Mutating a nanobody against glutathione peroxidase

Target, glutathione peroxidase: MSTLPLETNIPQIPLQRPDGTFATLSDYLGQVVLVVNVASKCGLTPQYAGLESLYKEKREAGLTVLAFPAGNFRDQELDSDTEISAFCTLNYGVSFPIFSKISVAGADQHPLYAGLTHALPQALAADEFVTMMQKHNLHLASEPELLWNFEKFLISRQGEVVGRFAPHIGVEDPRLAQAIEAELAKA

Starting nanobody, numbered sequentially along its chain: QVQLQESGGGLVQAGESLRLSCAASGGAFDSFGMGWFRQAPGKEREFVASINWIINTTYAMDFVKGRFTISRDNSKNTLYLQMNSLKPEDTAVYYCAAPTDVFGNVLDRDALYWGQGTQVTVSS

Predicted starting complex, target first:
Amino acid sequence: MSTLPLETNIPQIPLQRPDGTFATLSDYLGQVVLVVNVASKCGLTPQYAGLESLYKEKREAGLTVLAFPAGNFRDQELDSDTEISAFCTLNYGVSFPIFSKISVAGADQHPLYAGLTHALPQALAADEFVTMMQKHNLHLASEPELLWNFEKFLISRQGEVVGRFAPHIGVEDPRLAQAIEAELAKA
Amino acid sequence: QVQLQESGGGLVQAGESLRLSCAASGGAFDSFGMGWFRQAPGKEREFVASINWIINTTYAMDFVKGRFTISRDNSKNTLYLQMNSLKPEDTAVYYCAAPTDVFGNVLDRDALYWGQGTQVTVSS
Repeated sequence: MSTLPLETNIPQIPLQRPDGTFATLSDYLGQVVLVVNVASKCGLTPQYAGLESLYKEKREAGLTVLAFPAGNFRDQELDSDTEISAFCTLNYGVSFPIFSKISVAGADQHPLYAGLTHALPQALAADEFVTMMQKHNLHLASEPELLWNFEKFLISRQGEVVGRFAPHIGVEDPRLAQAIEAELAKA
Repeated sequence: QVQLQESGGGLVQAGESLRLSCAASGGAFDSFGMGWFRQAPGKEREFVASINWIINTTYAMDFVKGRFTISRDNSKNTLYLQMNSLKPEDTAVYYCAAPTDVFGNVLDRDALYWGQGTQVTVSS
């Protein structure tokens, strides 16, 4: 059996839930999927409110949101899945799936994120985000690595990675909103 | 050195309005956002409202939603809380806060710079 590149197996990568059960992206075929790396202690964490509103508004049209907590960027995530789930529910009423905390970059990067960043090495509006962060004297990793918390990957109903959006691009930004609507309009 | 100084508190009657100000210096406005908290006598300090200017959103707790509006003036490095339709239960010391990490969440209470507070007293 040959070893396939990690990115060619994206739909089959095991995704652990906090209760210890697993999903794969293939479980979501037929839906448009928005994949987001998240953190509870981040200045961008207020995006949870918009993500929840989007999910509730579009779930009947076939949208789901899958959130992956990670501490890679300044250790801004809580330690346990229990704490993370409690925080998200209490503060933002999150009802979309939040998976077990993973690493999204570096040597212990989860295979999902290795595959996603290989499939789309550059995020839309990454230059805008880099400029913002440089004003605060922080230099970011180079793409294809994730830049920060709250990057979005858009996955078609057929499981194809069709968009990647920089951390500051929230769900009300036309560039993300129009991309989501375009995918939802497809059969 | 981040410094935060609240003003604009006072004694008012129920139903009246107040506008609190928070003068911020030392890079507090370099963070992604700031917020207001309050502490009534004998109670824990509680979150009231926040504003995030990177993603242009505000968030306020249900007990003040529709009555309090948070805003900012970057040219004056000042955060505001407009408090309308005040109730006796709004009586508290009001604090502005900024994250100690400019990339941090203002809801992370253990990682905030605090002002000294301004007293708001609402009589019936």

Every structure and every effect on binding described here was predicted by computation, not measured.

The nanobody mutation p.Asp101Glu, in CDR3, ranked worse than the parent, the best design so far, and was dropped. Asp101 had formed a salt bridge with target Arg74, whereas glutamate held no stable contact, although nanobody Val102 now lay against target His136. Both acids carry the same charge, so the extra methylene probably put the carboxylate out of position.

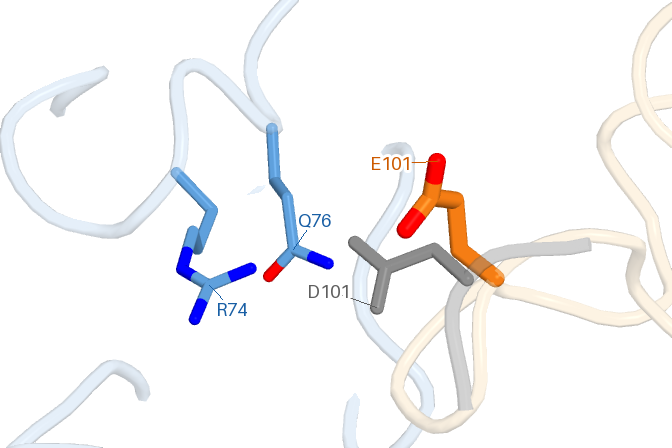
The p.Asp101Glu site near target Arg74 and Gln76, with the old side chain gray, the new one orange and target residues blue. Here and below, any dashes link polar atoms that lie close in one sampled model; the description keeps to bonds found in a majority of the models.

With p.Asn52Ser, in CDR2, predicted binding was stronger, and this mutant became the parent. Asparagine had hydrogen-bonded to the backbone of target Gly43; serine rested against target Pro46 instead. Nanobody Trp53 gained a main-chain hydrogen bond with Gly43 and packed against both it and target Leu44. Nanobody Phe32 withdrew from those residues, and nanobody Asp30 lost its bond to target His136. The smaller side chain may have let CDR2 settle closer.

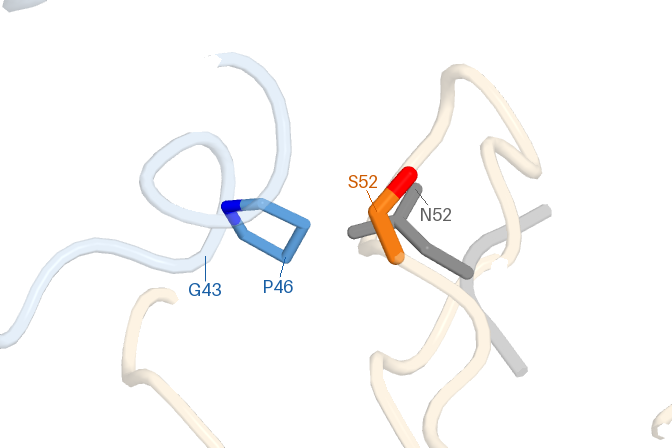
The p.Asn52Ser site with target Gly43 and Pro46.

The calculation disfavored p.Ser52Asp, so serine stayed. Aspartate left target Pro46 and only grazed target Gly43, while nanobody Trp53 lost its hydrogen bond to Gly43 and its packing there and on target Leu44. A carboxylate is costly to strip of water, and this largely nonpolar spot probably offered little in return.

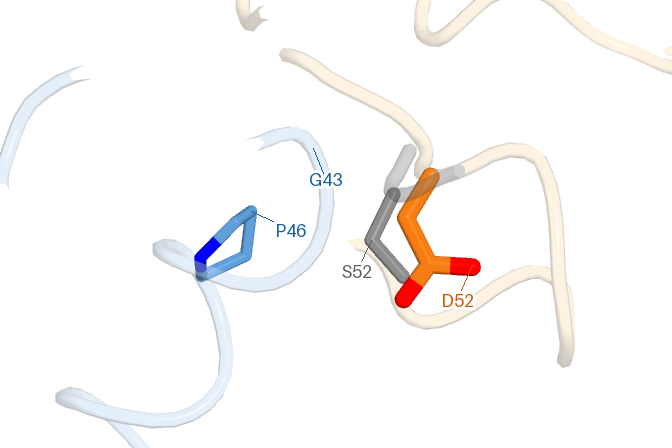
The p.Ser52Asp site with target Gly43 and Pro46.

In CDR3, p.Phe103Met ranked level with the parent and was not kept. Methionine preserved the main-chain hydrogen bonds to target Gly43 and Gln76 and the packing on target Arg74 and Leu138, but exchanged target Met133 and His136 for Trp148. Nanobody Val102 picked up His136, and nanobody Trp53 lost its bond to Gly43. A flexible hydrophobic chain could apparently stand in for the ring.

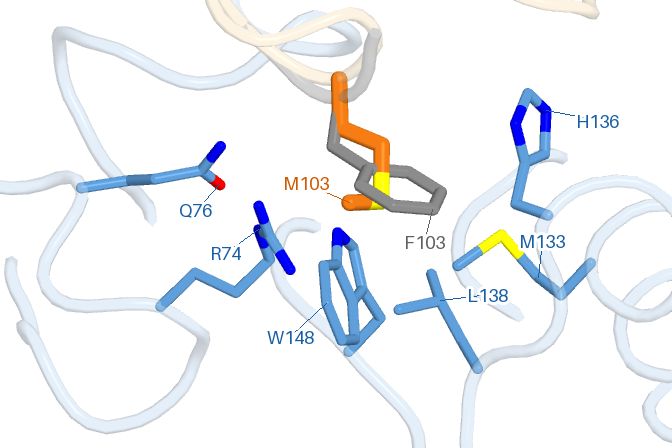
The p.Phe103Met site with target Arg74, Gln76, Met133, His136, Leu138 and Trp148.

Predicted binding hardly changed with p.Val102Pro, and the parent remained. This CDR3 valine had only brushed target His136, and proline had no lasting contact. Nanobody Asp30 and Phe32 regained the contacts lost on introducing Ser52, while Ser52 left target Pro46 and nanobody Trp53 left target Gly43. The two arrangements seemed able to substitute for each other here.

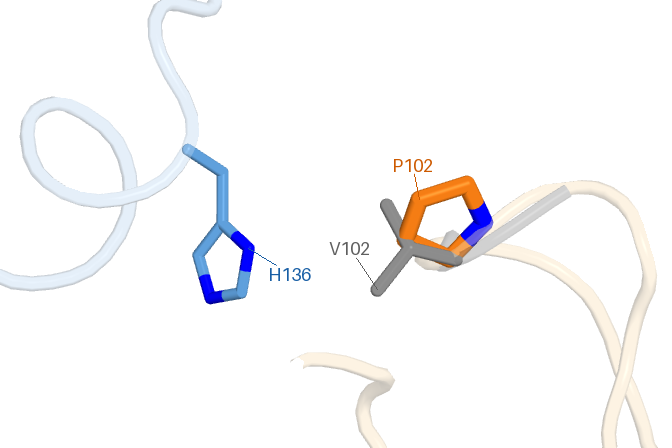
The p.Val102Pro site with target His136.

The CDR2 mutant p.Ile55Tyr ranked worse and was set aside. Isoleucine had packed against target Leu44, Gln47 and His168, of which tyrosine kept only Leu44. Nanobody Ser52 and Trp53 also disengaged from target Pro46 and Gly43, respectively, while nanobody Phe32 gained target Gly43 and Met133. A long, flat ring probably fitted this patch less well than a compact, branched chain.

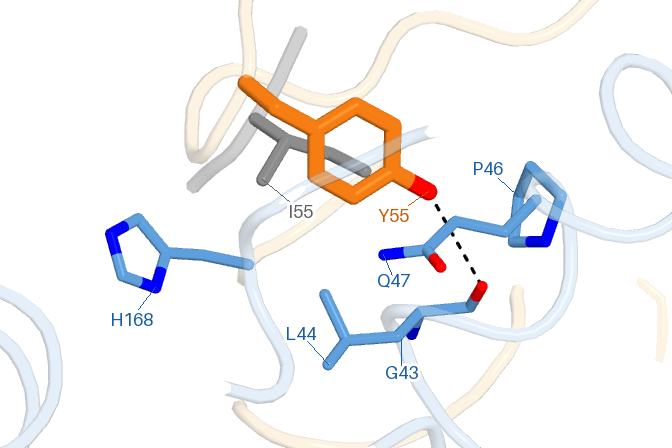
The p.Ile55Tyr site with target Gly43, Leu44, Pro46, Gln47 and His168.

The calculation strongly disfavored p.Ser50Arg, also in CDR2, and it was discarded. Serine had lain just within reach of target Pro46. With arginine, no reliable complex could be modelled, so there were no new contacts to compare. One plausible reading is that a position with little contact still had no room for a long, charged side chain.

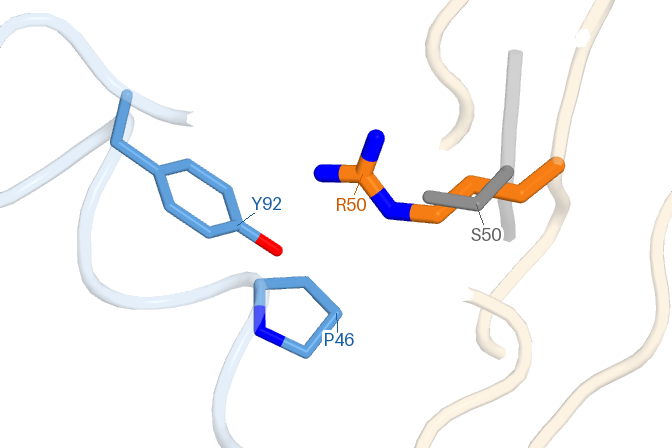
The p.Ser50Arg site with target Pro46 and Tyr92.

For p.Asp108Asn, in CDR3, the ranking was essentially unchanged, so aspartate was retained. It had packed against target Lys41, which asparagine touched only lightly. Since asparagine is about the same size but neutral, the negative charge seemed to contribute little, even beside a lysine.

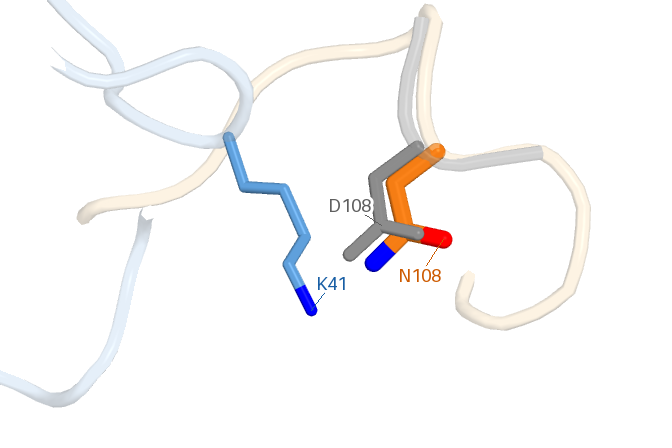
The p.Asp108Asn site with target Lys41.

Predicted binding was much weaker with p.Ser52Arg, which was rejected. Serine had nestled against target Pro46, but the arginine mutant could not be placed on the target with confidence. Serine had now ranked above asparagine, aspartate and arginine, a pattern suggesting a tight site that suited a small, uncharged residue.

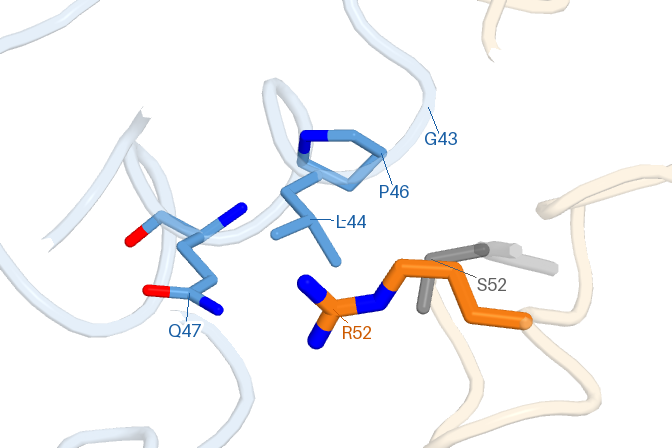
The p.Ser52Arg site with target Gly43, Leu44, Pro46 and Gln47.

The calculation was roughly indifferent to p.Tyr59Asp, in CDR2, and the parent stood. Tyrosine had lain against target Ala49, Asn91 and Tyr92 and hydrogen-bonded to the Asn91 backbone; aspartate merely skimmed Asn91 and Tyr92. Nanobody Asp30 and Phe32 again engaged the target as Ser52 and Trp53 gave up contacts. That may have compensated, but the contacts did not clearly explain why losing the ring cost so little.

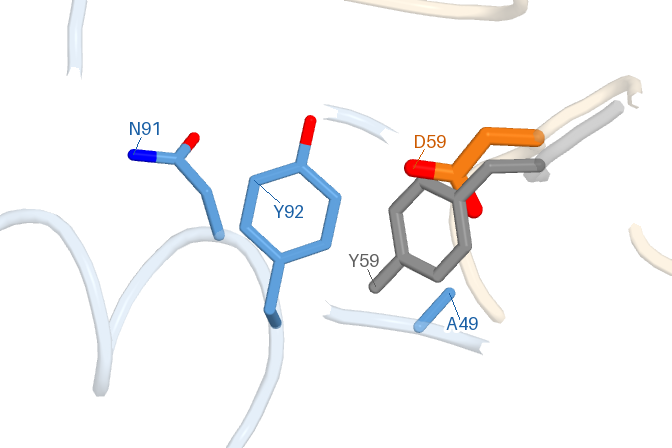
The p.Tyr59Asp site with target Ala49, Asn91 and Tyr92.

The CDR3 mutation p.Leu107Val ranked below the parent and was not carried forward. Leucine had spanned the helical target residues Phe87, Asn91 and Tyr92, whereas valine reached only Phe87. New packing between nanobody Thr57 and target Pro46 did not make up the difference. Both side chains are hydrophobic, so the loss probably came from valine's shorter reach.

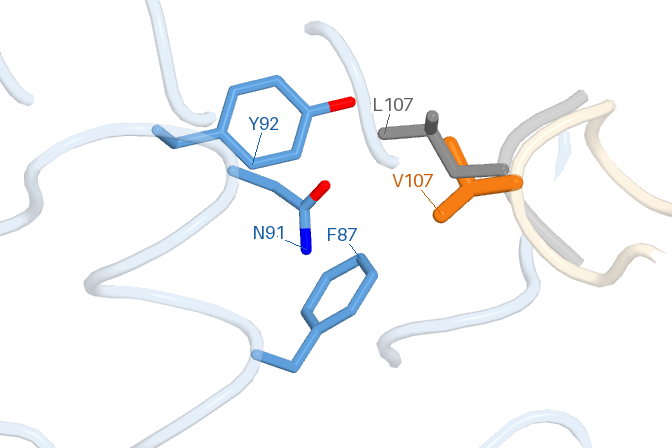
The p.Leu107Val site with target Phe87, Asn91 and Tyr92.

With p.Phe103Arg, the design ranked far worse, and phenylalanine stayed. The ring had sat among target Arg74, Met133, His136 and Leu138, with its main chain bonded to target Gly43 and Gln76. Arginine yielded no dependable model of the complex. Because methionine had been tolerated, the likely problem was burying a positive charge in a largely hydrophobic site next to Arg74.

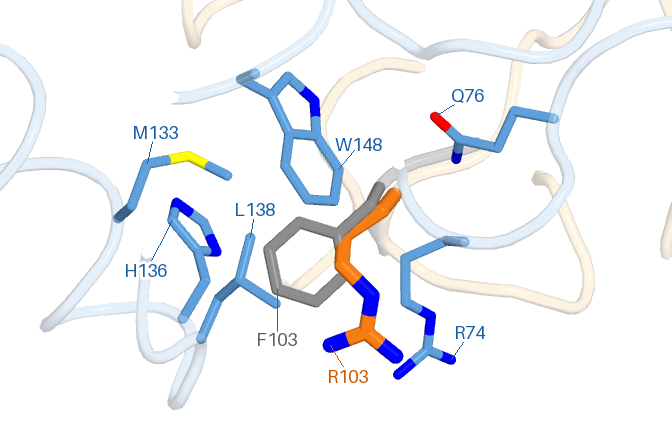
The p.Phe103Arg site with target Arg74, Gln76, Met133, His136, Leu138 and Trp148.

In CDR1, p.Ser31Gly left predicted binding about where it was and was not adopted. Serine had made only glancing contact with target His136, and glycine made no persistent contact. Nanobody Phe103 also slipped away from target Met133 without an evident penalty. The serine side chain appeared dispensable.

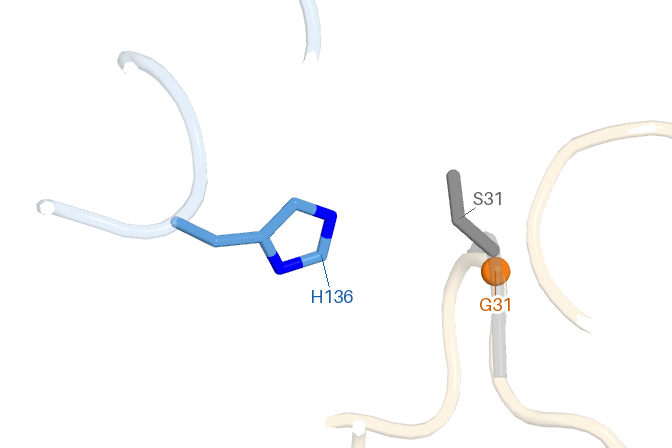
The p.Ser31Gly site with target His136.

The calculation favored p.Asp108Gln, which joined Ser52 in the new parent. Glutamine kept the packing against target Lys41 and added a hydrogen bond to the backbone of target Ser40, although nanobody Asn105 lost its main-chain bond with Lys41. Asparagine had already removed the charge without benefit, so the gain probably came from an amide on a chain long enough to reach the target backbone.

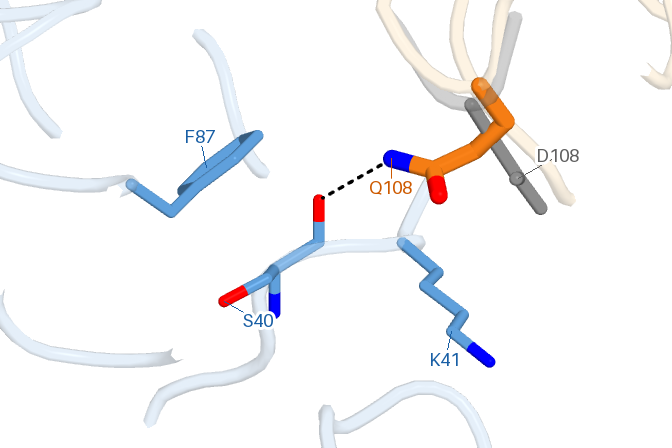
The p.Asp108Gln site with target Ser40, Lys41 and Phe87.

For p.Trp53Ala, in CDR2, predicted binding was far weaker, and the parent was kept. Tryptophan had covered target Gly43, Leu44, Met133 and Trp148 and shared a main-chain hydrogen bond with Gly43. The alanine mutant had no convincing bound position. Alanine could in principle make the same main-chain bond, which pointed to the large indole ring as the important feature.

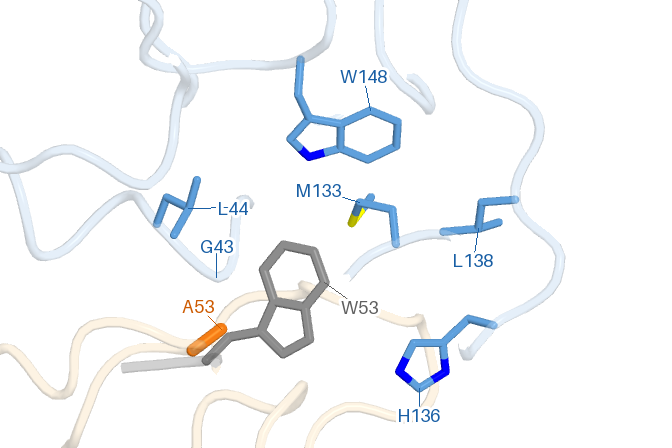
The p.Trp53Ala site with target Gly43, Leu44, Met133, His136, Leu138 and Trp148.

The mutant p.Ser31Pro ranked worse, so Ser31 remained. As with glycine, the faint contact with target His136 disappeared. Over in CDR3, nanobody Asn105 recovered its main-chain bond with target Lys41 but lost hydrogen bonds to target Thr45 and the backbone of target Cys42. The local contacts did not explain the result; since glycine had been tolerated, proline's rigid backbone may have strained CDR1.

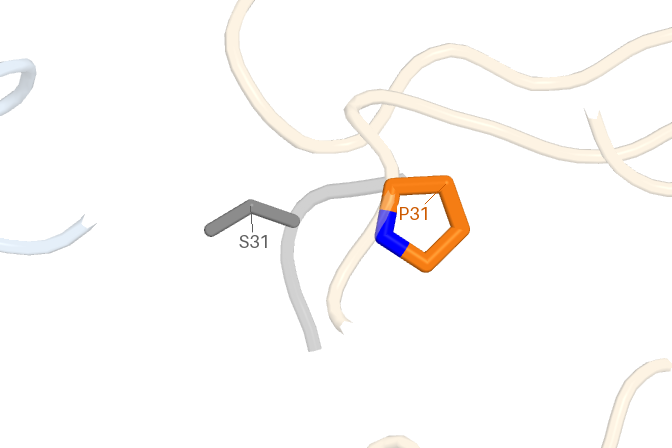
The p.Ser31Pro site, with the old nanobody overlaid on the new pose and no target residue near enough to draw.

Predicted binding was stronger with p.Thr57Ile, in CDR2, and the mutation was kept. Threonine had made no consistent contact, whereas isoleucine packed against target Pro46 and Gln47. Both residues branch at the beta carbon, but isoleucine carries an ethyl group in place of the hydroxyl. That probably supplied the reach and nonpolar surface to cover the proline ring.

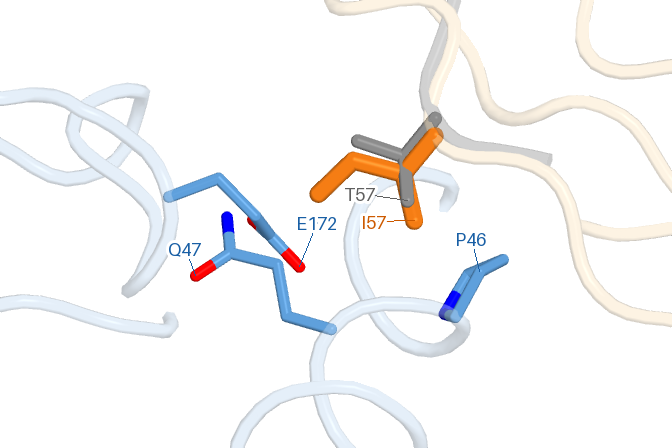
The p.Thr57Ile site with target Pro46, Gln47 and Glu172.

The best design overall was p.Asn52Ser + p.Thr57Ile + p.Asp108Gln. It ranked far better than the starting nanobody, and its interface was predicted with confidence.

Its sequence: QVQLQESGGGLVQAGESLRLSCAASGGAFDSFGMGWFRQAPGKEREFVASISWIINITYAMDFVKGRFTISRDNSKNTLYLQMNSLKPEDTAVYYCAAPTDVFGNVLQRDALYWGQGTQVTVSS

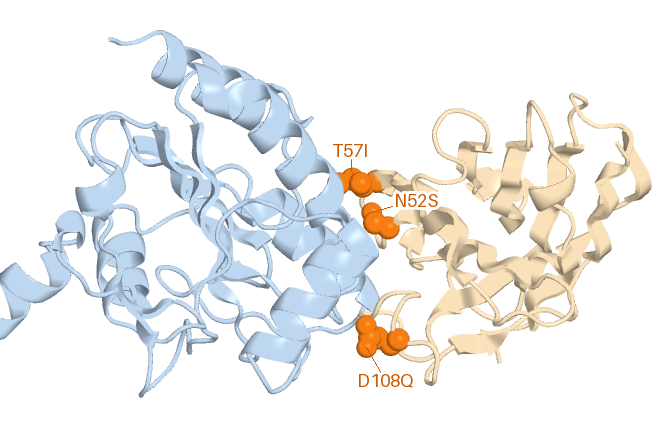
The final complex, with the target pale blue, the nanobody pale orange and the side chains that differ from the start as orange spheres.

Taken together, the predictions favored hydrophobic coverage of the target from Gly43 to Gln47 by CDR2. That meant a small, neutral residue at nanobody position 52, a large ring at 53 that also reached target Met133 and Trp148, and isoleucines at 55 and 57. Nanobody Ile54 added packing on target Leu44 and Met133 but was never varied.

In CDR3, the calculation favored aspartate at 101 to pair with target Arg74, phenylalanine or methionine at 103 beside target Leu138, and leucine at 107 across target Phe87, Asn91 and Tyr92. Glutamine was preferred at 108 beside target Lys41, although its bond to target Ser40 was not seen in the final model. Nanobody Gly104 and Asn105, both untested, hydrogen-bonded to the target backbone between Ser40 and Gly43.

Nanobody positions 59 and 102 tolerated the substitutions tried, and 31 accepted glycine but not proline. The predictions argued most strongly against arginine at 50, 52 or 103 and against removing the ring at 53. They also disfavored aspartate at 52, tyrosine at 55, a longer acid at 101 and a shorter hydrophobic chain at 107.